Designing a nanobody against a Photorhabdus CDI immunity protein

The target is a CDI immunity protein domain-containing protein from Photorhabdus.

Target sequence: MNKEQISWLMTTKDYLYQDHGRDLYDVIYATLSEDKMSYKLFLKMASEGHGFSPSEGFSYALDQDWDIPEEFNEVTFFLGEYESLSISPNHFVQLMQYITDAYIQAYPNDKASVELYMEQLRERYP

Starting nanobody, numbered sequentially along the chain: QVQLQESGGGLVQAGGSLRLSCAASGSVSSFKFMGWYRQAPGKQREFVAISYGDEGYEAGSVKGRFTISRDNAKNTVYLQMNSLEPEDTAVYYCNVQYGPRDYWGQGTQVTVSA

Structure prediction before any mutation:
Amino acid sequence: MNKEQISWLMTTKDYLYQDHGRDLYDVIYATLSEDKMSYKLFLKMASEGHGFSPSEGFSYALDQDWDIPEEFNEVTFFLGEYESLSISPNHFVQLMQYITDAYIQAYPNDKASVELYMEQLRERYP
Amino acid sequence: QVQLQESGGGLVQAGGSLRLSCAASGSVSSFKFMGWYRQAPGKQREFVAISYGDEGYEAGSVKGRFTISRDNAKNTVYLQMNSLEPEDTAVYYCNVQYGPRDYWGQGTQVTVSA
Repeated sequence: MNKEQISWLMTTKDYLYQDHGRDLYDVIYATLSEDKMSYKLFLKMASEGHGFSPSEGFSYALDQDWDIPEEFNEVTFFLGEYESLSISPNHFVQLMQYITDAYIQAYPNDKASVELYMEQLRERYP
Repeated sequence: QVQLQESGGGLVQAGGSLRLSCAASGSVSSFKFMGWYRQAPGKQREFVAISYGDEGYEAGSVKGRFTISRDNAKNTVYLQMNSLEPEDTAVYYCNVQYGPRDYWGQGTQVTVSA
């Protein structure tokens, strides 16, 4: 995927890096820049509680990735053999809303579907 | 743990078709992500397609020619490859994700002759 197709995402980098969203940005960037899925599918998966691994040794986990989903209390990022960063589920939702707002500006025809997924995500992690 | 068995590779002429299969077995009852990667000689492993639930996504390089599908009852993912080109020659790897872990098959060779 070329820089023009992901330029909307790149506008979010400074905000995310400054607000504990570095690893989240990097996971989404790796996923989209390597053409592994659309942002819309990525967001749908998150709204259903599933994280993703864009490359070996680089991943993040949501509640359905935990052995006991009911014990989920943080969004965890993994880099190699060690946990890199964790953020609260509520903060994850706030960061995903910020990213989704940028996506909507670039792809307004997808607004209804991504807003539905964001509503589902907010209901999942109030 | 998880065992992956790929099949369906082989030698085919340009313009031809192949269907790859990957059956997953082991201690887990289902996988959310099942997909395909490929690696041509001297190149890095490249994403081809991923299945999530009823959704499928194929990389732009194979869009319209390759189609991913799955049979959840069999824990099996398929890659239908049509209009094959010599540039599709590679070892194709099945990948599944379960939690934070990736599982990889041994690979199946696809060779497309001019």

All structures and binding outcomes described here are computed predictions, not measurements.

The starting nanobody has no reliably modelled position on the target. What does F33->I, in its CDR1, do?

This substitution is predicted to boost binding greatly, and the variant becomes the working design. The nanobody now adopts a defined pose, with I33 against the target's M45 and F52. A compact, branched side chain probably fits this hydrophobic patch where the larger phenylalanine ring does not.

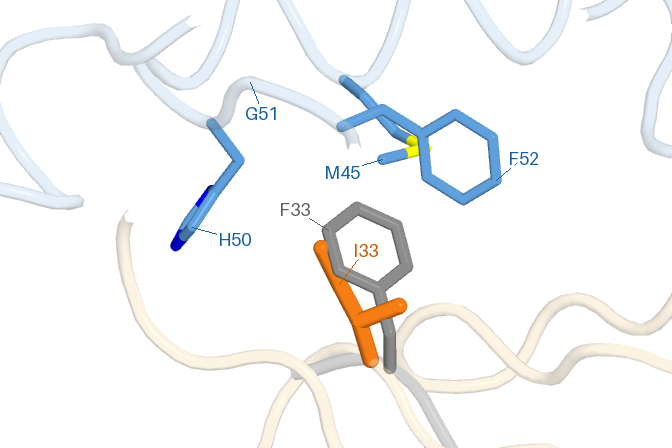
F33->I near target M45, H50, G51 and F52, with the old side chain gray, the new one orange and target residues blue. Each close-up shows one of several predicted models, with close polar atoms joined by dashes; only those that persist from model to model count as bonds in the text.

In CDR2, binder Y52 lies against target L41, M45, E48 and H50, hydrogen bonding to E48 and H50. In CDR3, P100 touches target F78, and D102 grazes target S53 and E56. How does Y52->W/P100->L/D102->K fare?

Predicted binding diminishes sharply, and the working design stands. The nanobody can no longer be placed reliably. Tryptophan may be too bulky for the tyrosine's site and lacks its hydroxyl, but losing the proline or reversing the charge at 102 could also matter.

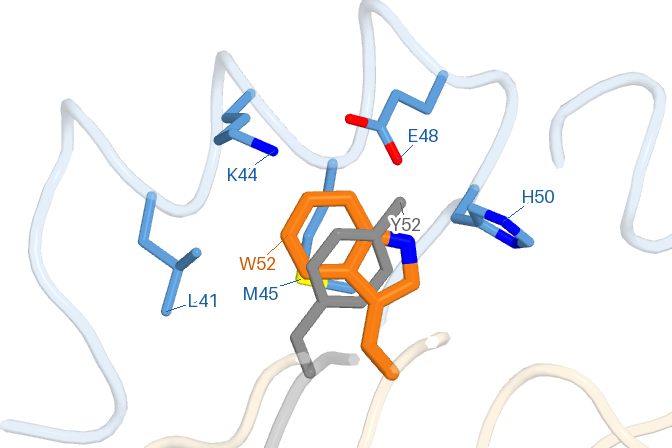
Y52->W, with target L41, K44, M45, E48 and H50.

Binder I33 touches target M45 and F52, while G99 in CDR3 just reaches target D65. In CDR2, Y57 lies along target D35, K36, M37 and S38 and hydrogen bonds to D35. What comes of I33->L/Y57->F/G99->N?

Binding is predicted to stay about level, so none of these is kept. L33 loses target F52, and F57 loses target S38 and the bond to D35. However, N99 meets target F52, S59, A61 and D65, with a backbone hydrogen bond to D65, and binder K32 and R101 form salt bridges to target E48 and D67, respectively. Gains and losses may cancel.

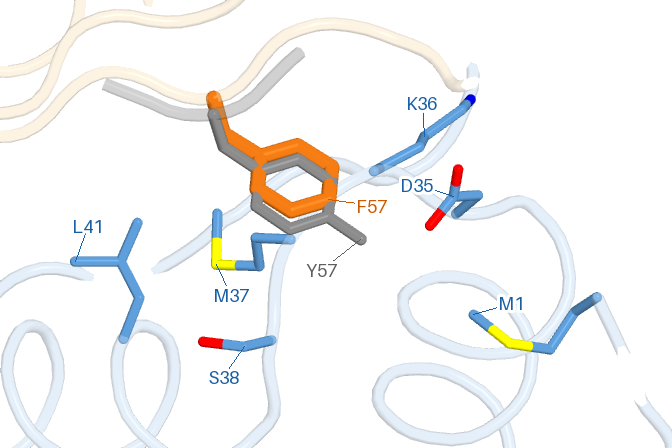
Y57->F, with target D35, K36, M37 and S38 among the residues drawn.

Binder G99 has no side chain and only brushes target D65. Does G99->H make a difference?

It leaves predicted binding essentially unchanged and is set aside. The histidine rests on target A61, D65 and F78, but binder P100 loses its own contact with F78. The loop seems to trade one contact for another.

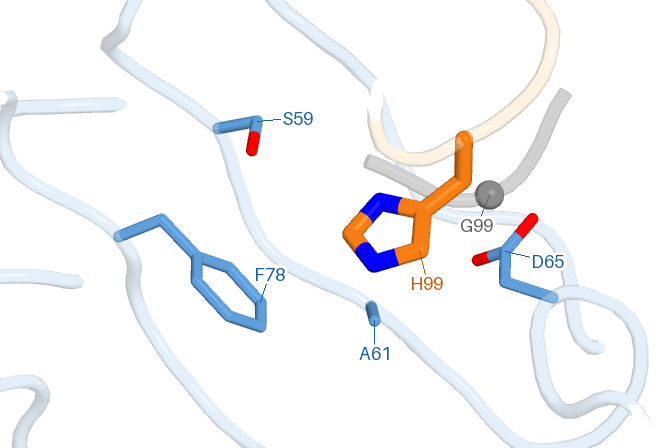
G99->H, with target S59, A61, D65 and F78.

Binder Q97, in CDR3, rests on target F52 and S53 and hydrogen bonds to the S53 backbone. With binder Y52 bonded to target E48 and H50, and G99 beside target D65, what follows from Y52->S/Q97->N/G99->K?

The trial is predicted to diminish binding greatly and is dropped. The pose shifts. S52 keeps a bond to target H50 but none of the tyrosine's packing, N97 bonds to target D65 instead of S53, and binder I33 leaves target M45. K99 reaches target A61, D65, W66 and F78. Shortening the side chains at 52 and 97 probably removes anchors, though their effects are not separated here.

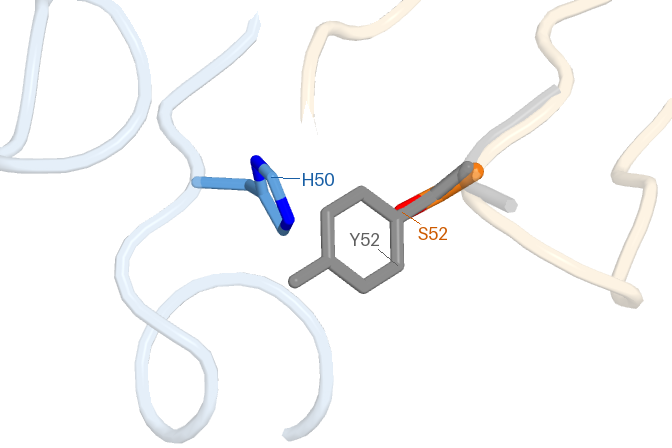
Y52->S beside target H50, with the old binder laid onto the new pose.

What happens with Q97->L alone, replacing the binder glutamine that touches target F52 and bonds to the backbone of S53?

Predicted binding is greatly diminished, so Q97 stays. Leucine still touches target F52 but loses S53 entirely. It is close to glutamine in size, yet its side chain cannot hydrogen bond, which suggests that the amide matters here.

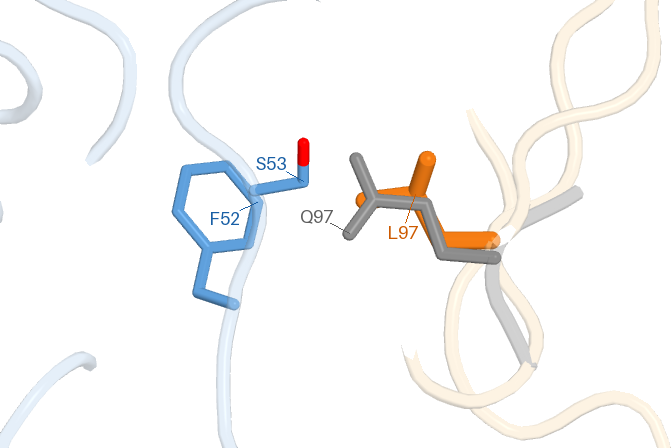
Q97->L, with target F52 and S53.

And how does Q97->W fare, putting a large aromatic ring in the same place beside target F52 and S53?

This too is predicted to diminish binding greatly, and it is discarded. Tryptophan spreads over target G51, F52, S53 and S59, and binder P100 gains contact with target W66, but the bond to the S53 backbone is gone. Broader packing apparently cannot replace a well-placed polar group.

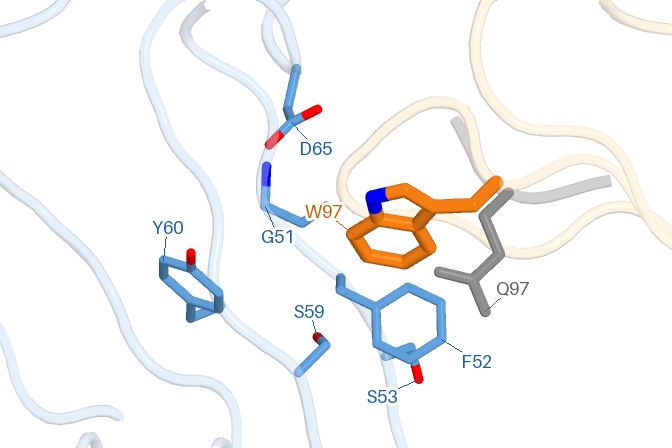
Q97->W, with target G51, F52, S53, S59, Y60 and D65.

Binder E55, in CDR2, lies against L41 and K44 on a target helix. What is the effect of E55->D, which shortens the side chain by one carbon?

It is predicted to boost binding, and D55 enters the working design. Aspartate keeps those contacts and adds a salt bridge to target K44. The charge is the same as before, so the gain probably comes from where the shorter, less flexible side chain holds it.

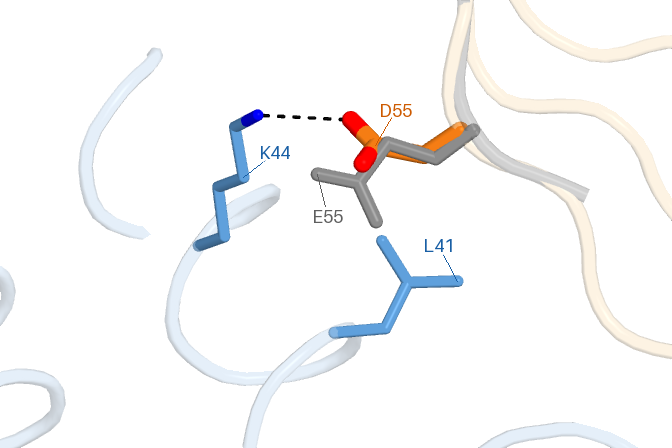
E55->D, with target L41 and K44.

Binder P100 sits on F78, in a strand of the target. What does P100->R do?

Predicted binding holds about steady, and the working design keeps its proline. Arginine touches target A61, D65 and F78, while binder D55 loses its packing against target K44. The arginine forms no salt bridge with D65, which may be why its longer reach brings no clear benefit.

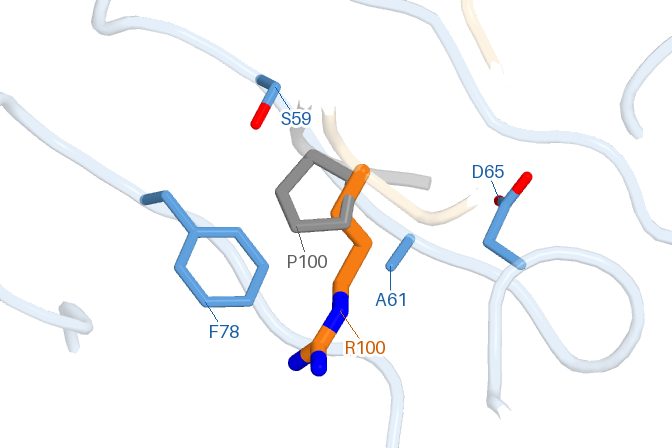
P100->R, with target S59, A61, D65 and F78.

Binder V28, in CDR1, has no lasting contact with the target, G99 skims target D65, and P100 touches target F78. How does V28->S/G99->K/P100->R turn out?

Together they are predicted to boost binding, and all three join the working design. K99 hydrogen bonds to the backbone of target Q64 and W66 and lies along D65, W66 and D67. R100 rests on target A61, binder I33 picks up contact with target F52 again, and S28 stays off the interface. Lysine suits this acidic stretch and is a plausible source of the gain, since P100->R alone changes little, but no trial isolates it.

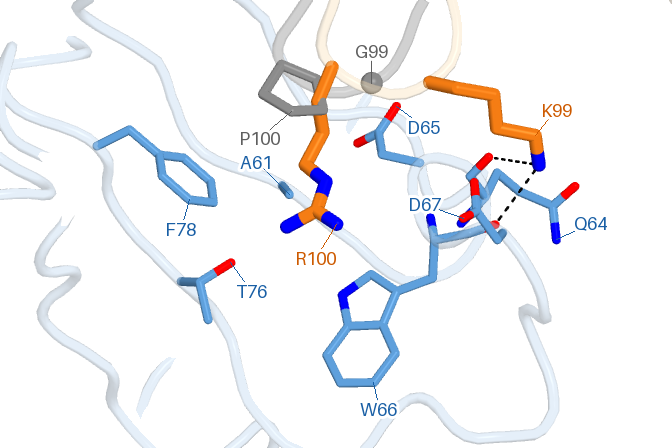
G99->K and P100->R, with target A61, Q64, D65, W66, D67, T76 and F78.

Binder K32 touches target H50, I33 touches target M45 and F52, and R100 touches target A61. What results from K32->S/I33->V/R100->A?

The smaller side chains are predicted to diminish binding and are not adopted. S32 still meets target H50, but V33 loses target M45, and A100 only grazes target S59, A61 and D65. Thinner packing may be responsible, as may the removal of positive charges facing an acidic target.

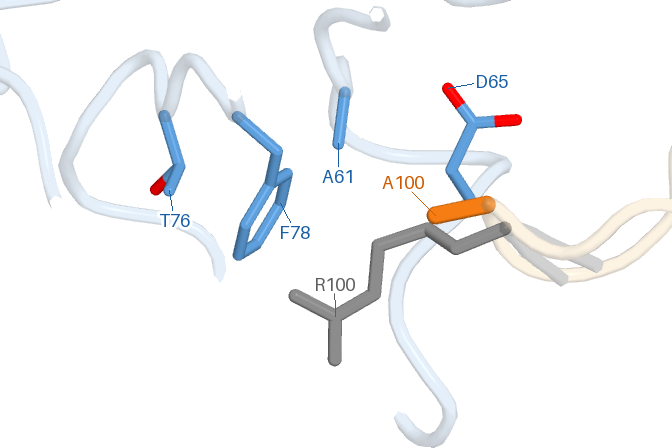
R100->A, with target A61, D65, T76 and F78.

Binder K99 bonds to the backbone of target Q64 and W66 and runs along D65 to D67. What does K99->R change?

Binding is predicted to be much the same, so lysine remains. Arginine touches target D67 and bonds to its backbone instead, while binder I33 loses target F52. This stretch seems able to accept either long, positive side chain.

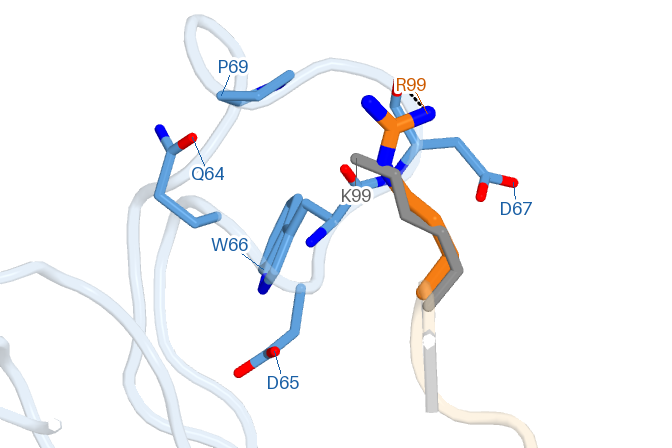
K99->R, with target Q64, D65, W66, D67 and P69.

Binder I50, in CDR2, touches target F52. Binder Y57 covers target D35 to S38, bonding to D35, and K99 engages target Q64 to D67. How does I50->M/Y57->Q/K99->N fare?

It greatly diminishes predicted binding, leaving the working design as it is. M50 adds contact with target M37, but Q57 retains only target K36 and M37, and N99 is left with a hydrogen bond to target D67. Losing the tyrosine's ring and hydroxyl along with the lysine's reach and charge is a likely cause, though methionine may contribute.

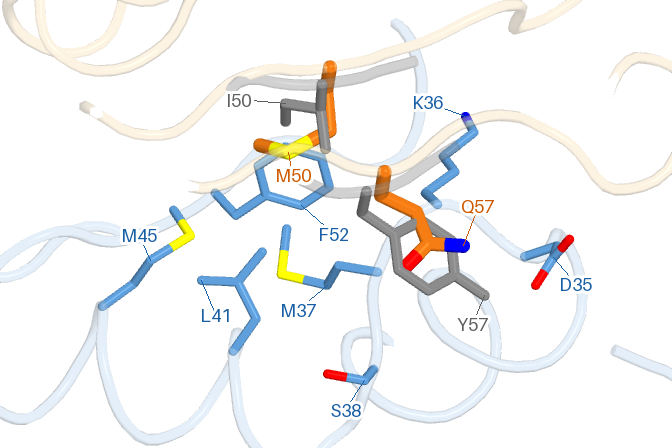
Y57->Q and I50->M, with target D35, K36, M37, S38, L41, M45 and F52.

Binder Y98 lies in CDR3 between Q97 and K99, with no persistent target contact of its own. Does Y98->F matter?

No real change in binding is predicted, and tyrosine is retained. Phenylalanine does not engage the target either, so the hydroxyl probably has no role at the interface.

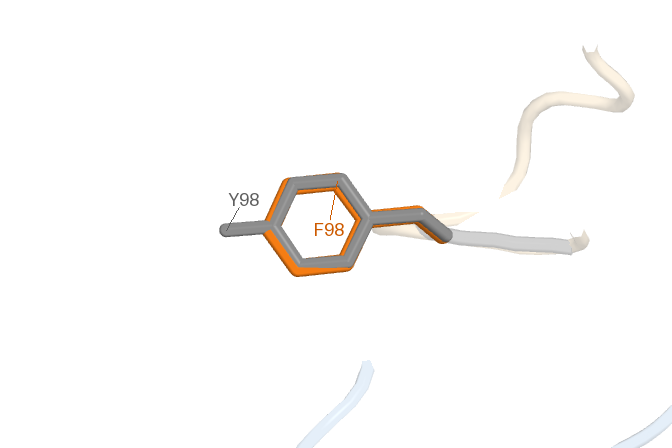
Y98->F, with no target residue close enough to draw.

Binder A59, in CDR2, makes only glancing contact with target D35. What does A59->Y bring?

The substitution is predicted to diminish binding greatly and is left out. Tyrosine still only grazes target D35, but its neighbours rearrange. Binder Y57 loses its bond to D35, and binder D55 loses target L41 and the K44 salt bridge, ending up near the like charge of target E48. Binder E58 gains contacts with target M37 and S38, apparently too little to compensate. The added bulk probably displaces CDR2.

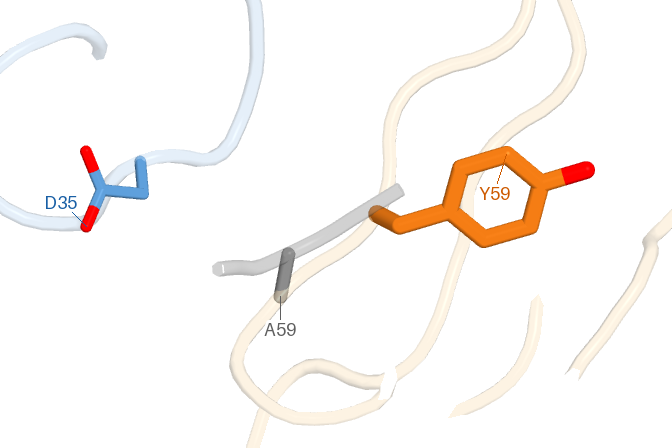
A59->Y, with target D35.

Binder R100 rests against target A61. What is the outcome of R100->K?

Predicted binding is about unchanged, and arginine stays. Lysine touches target A61, D65, W66 and F78 without adding a hydrogen bond or salt bridge. As in the comparison of proline with arginine, this position appears tolerant.

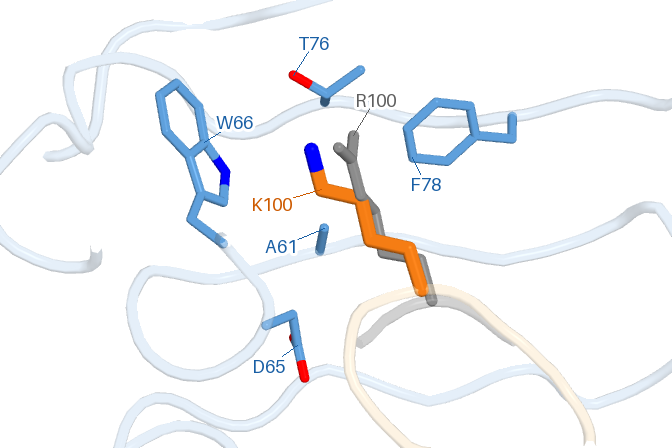
R100->K, with target A61, D65, W66, T76 and F78.

Binder I33 sits on target M45 and F52, binder Y52 bonds to target E48 and H50, and binder K99 bonds to the backbone of target Q64 and W66. What does I33->E/Y52->F/K99->R do?

The combination is predicted to diminish binding and is not carried forward. E33 keeps target M45 but loses target F52 and brings negative charge near target D65. The binder's new phenylalanine preserves the tyrosine's packing without its hydrogen bonds, and binder Q97 loses its packing against target S53. R99 bonds to the backbone of target W66 and D67. Since K99->R alone is about neutral, the cost probably comes from position 33, position 52 or both.

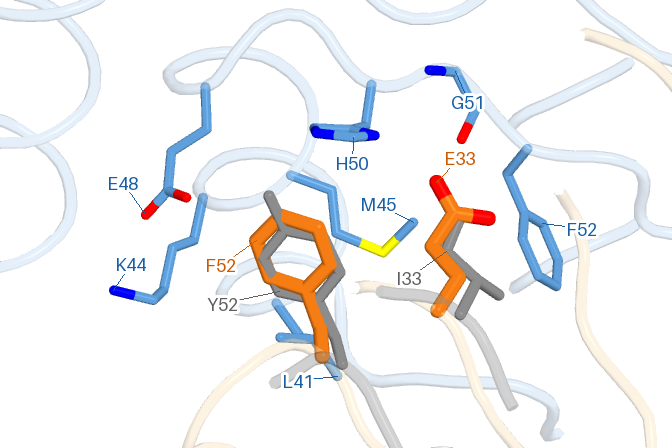
Y52->F and I33->E, with target L41, K44, M45, E48, H50, G51 and F52.

The best design overall carries V28->S/F33->I/E55->D/G99->K/P100->R. These substitutions together are predicted to boost binding greatly over the start, and the interface is modelled with confidence.

Final sequence: QVQLQESGGGLVQAGGSLRLSCAASGSSSSFKIMGWYRQAPGKQREFVAISYGDDGYEAGSVKGRFTISRDNAKNTVYLQMNSLEPEDTAVYYCNVQYKRRDYWGQGTQVTVSA

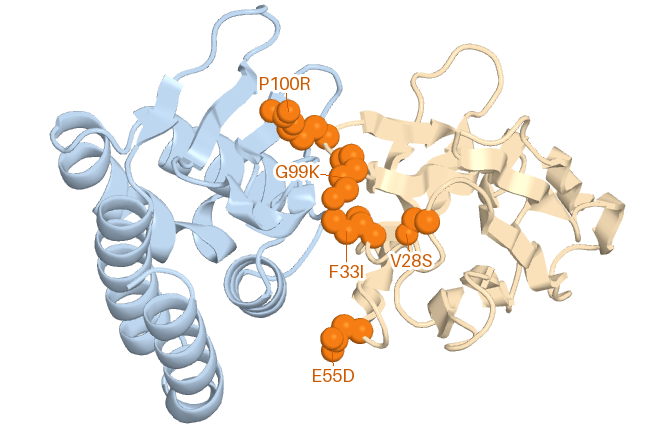
The whole final complex, with the target pale blue, the binder pale orange and side chains that differ from the start as orange spheres.

Against this target, the predictions favor a compact hydrophobic contact surrounded by well-placed polar groups. Isoleucine at binder position 33 covers target M45 and F52, with binder I50 also against F52. Tyrosines at binder positions 52 and 57 combine ring packing with hydrogen bonds, the former to target E48 and H50 and the latter to target D35, although both are changed only alongside other residues. Framework F47 and G60 of the binder also meet target D35.

Single substitutions support glutamine at binder position 97, bonded to the target's S53 backbone, and aspartate at 55, paired with target K44. Lysine or arginine at 99 suits the acidic target stretch from Q64 to D67. There is some latitude at binder positions 98 and 100.

The predictions disfavor phenylalanine at 33, a bulky tyrosine at 59 and hydrophobic replacements at 97. Less directly, they argue against a smaller or acidic residue at 33, serine or tryptophan at 52, and giving up the aromatic ring at 57. Throughout, they favor preserving the key hydrogen bonds and the salt bridge over simply touching more of the target.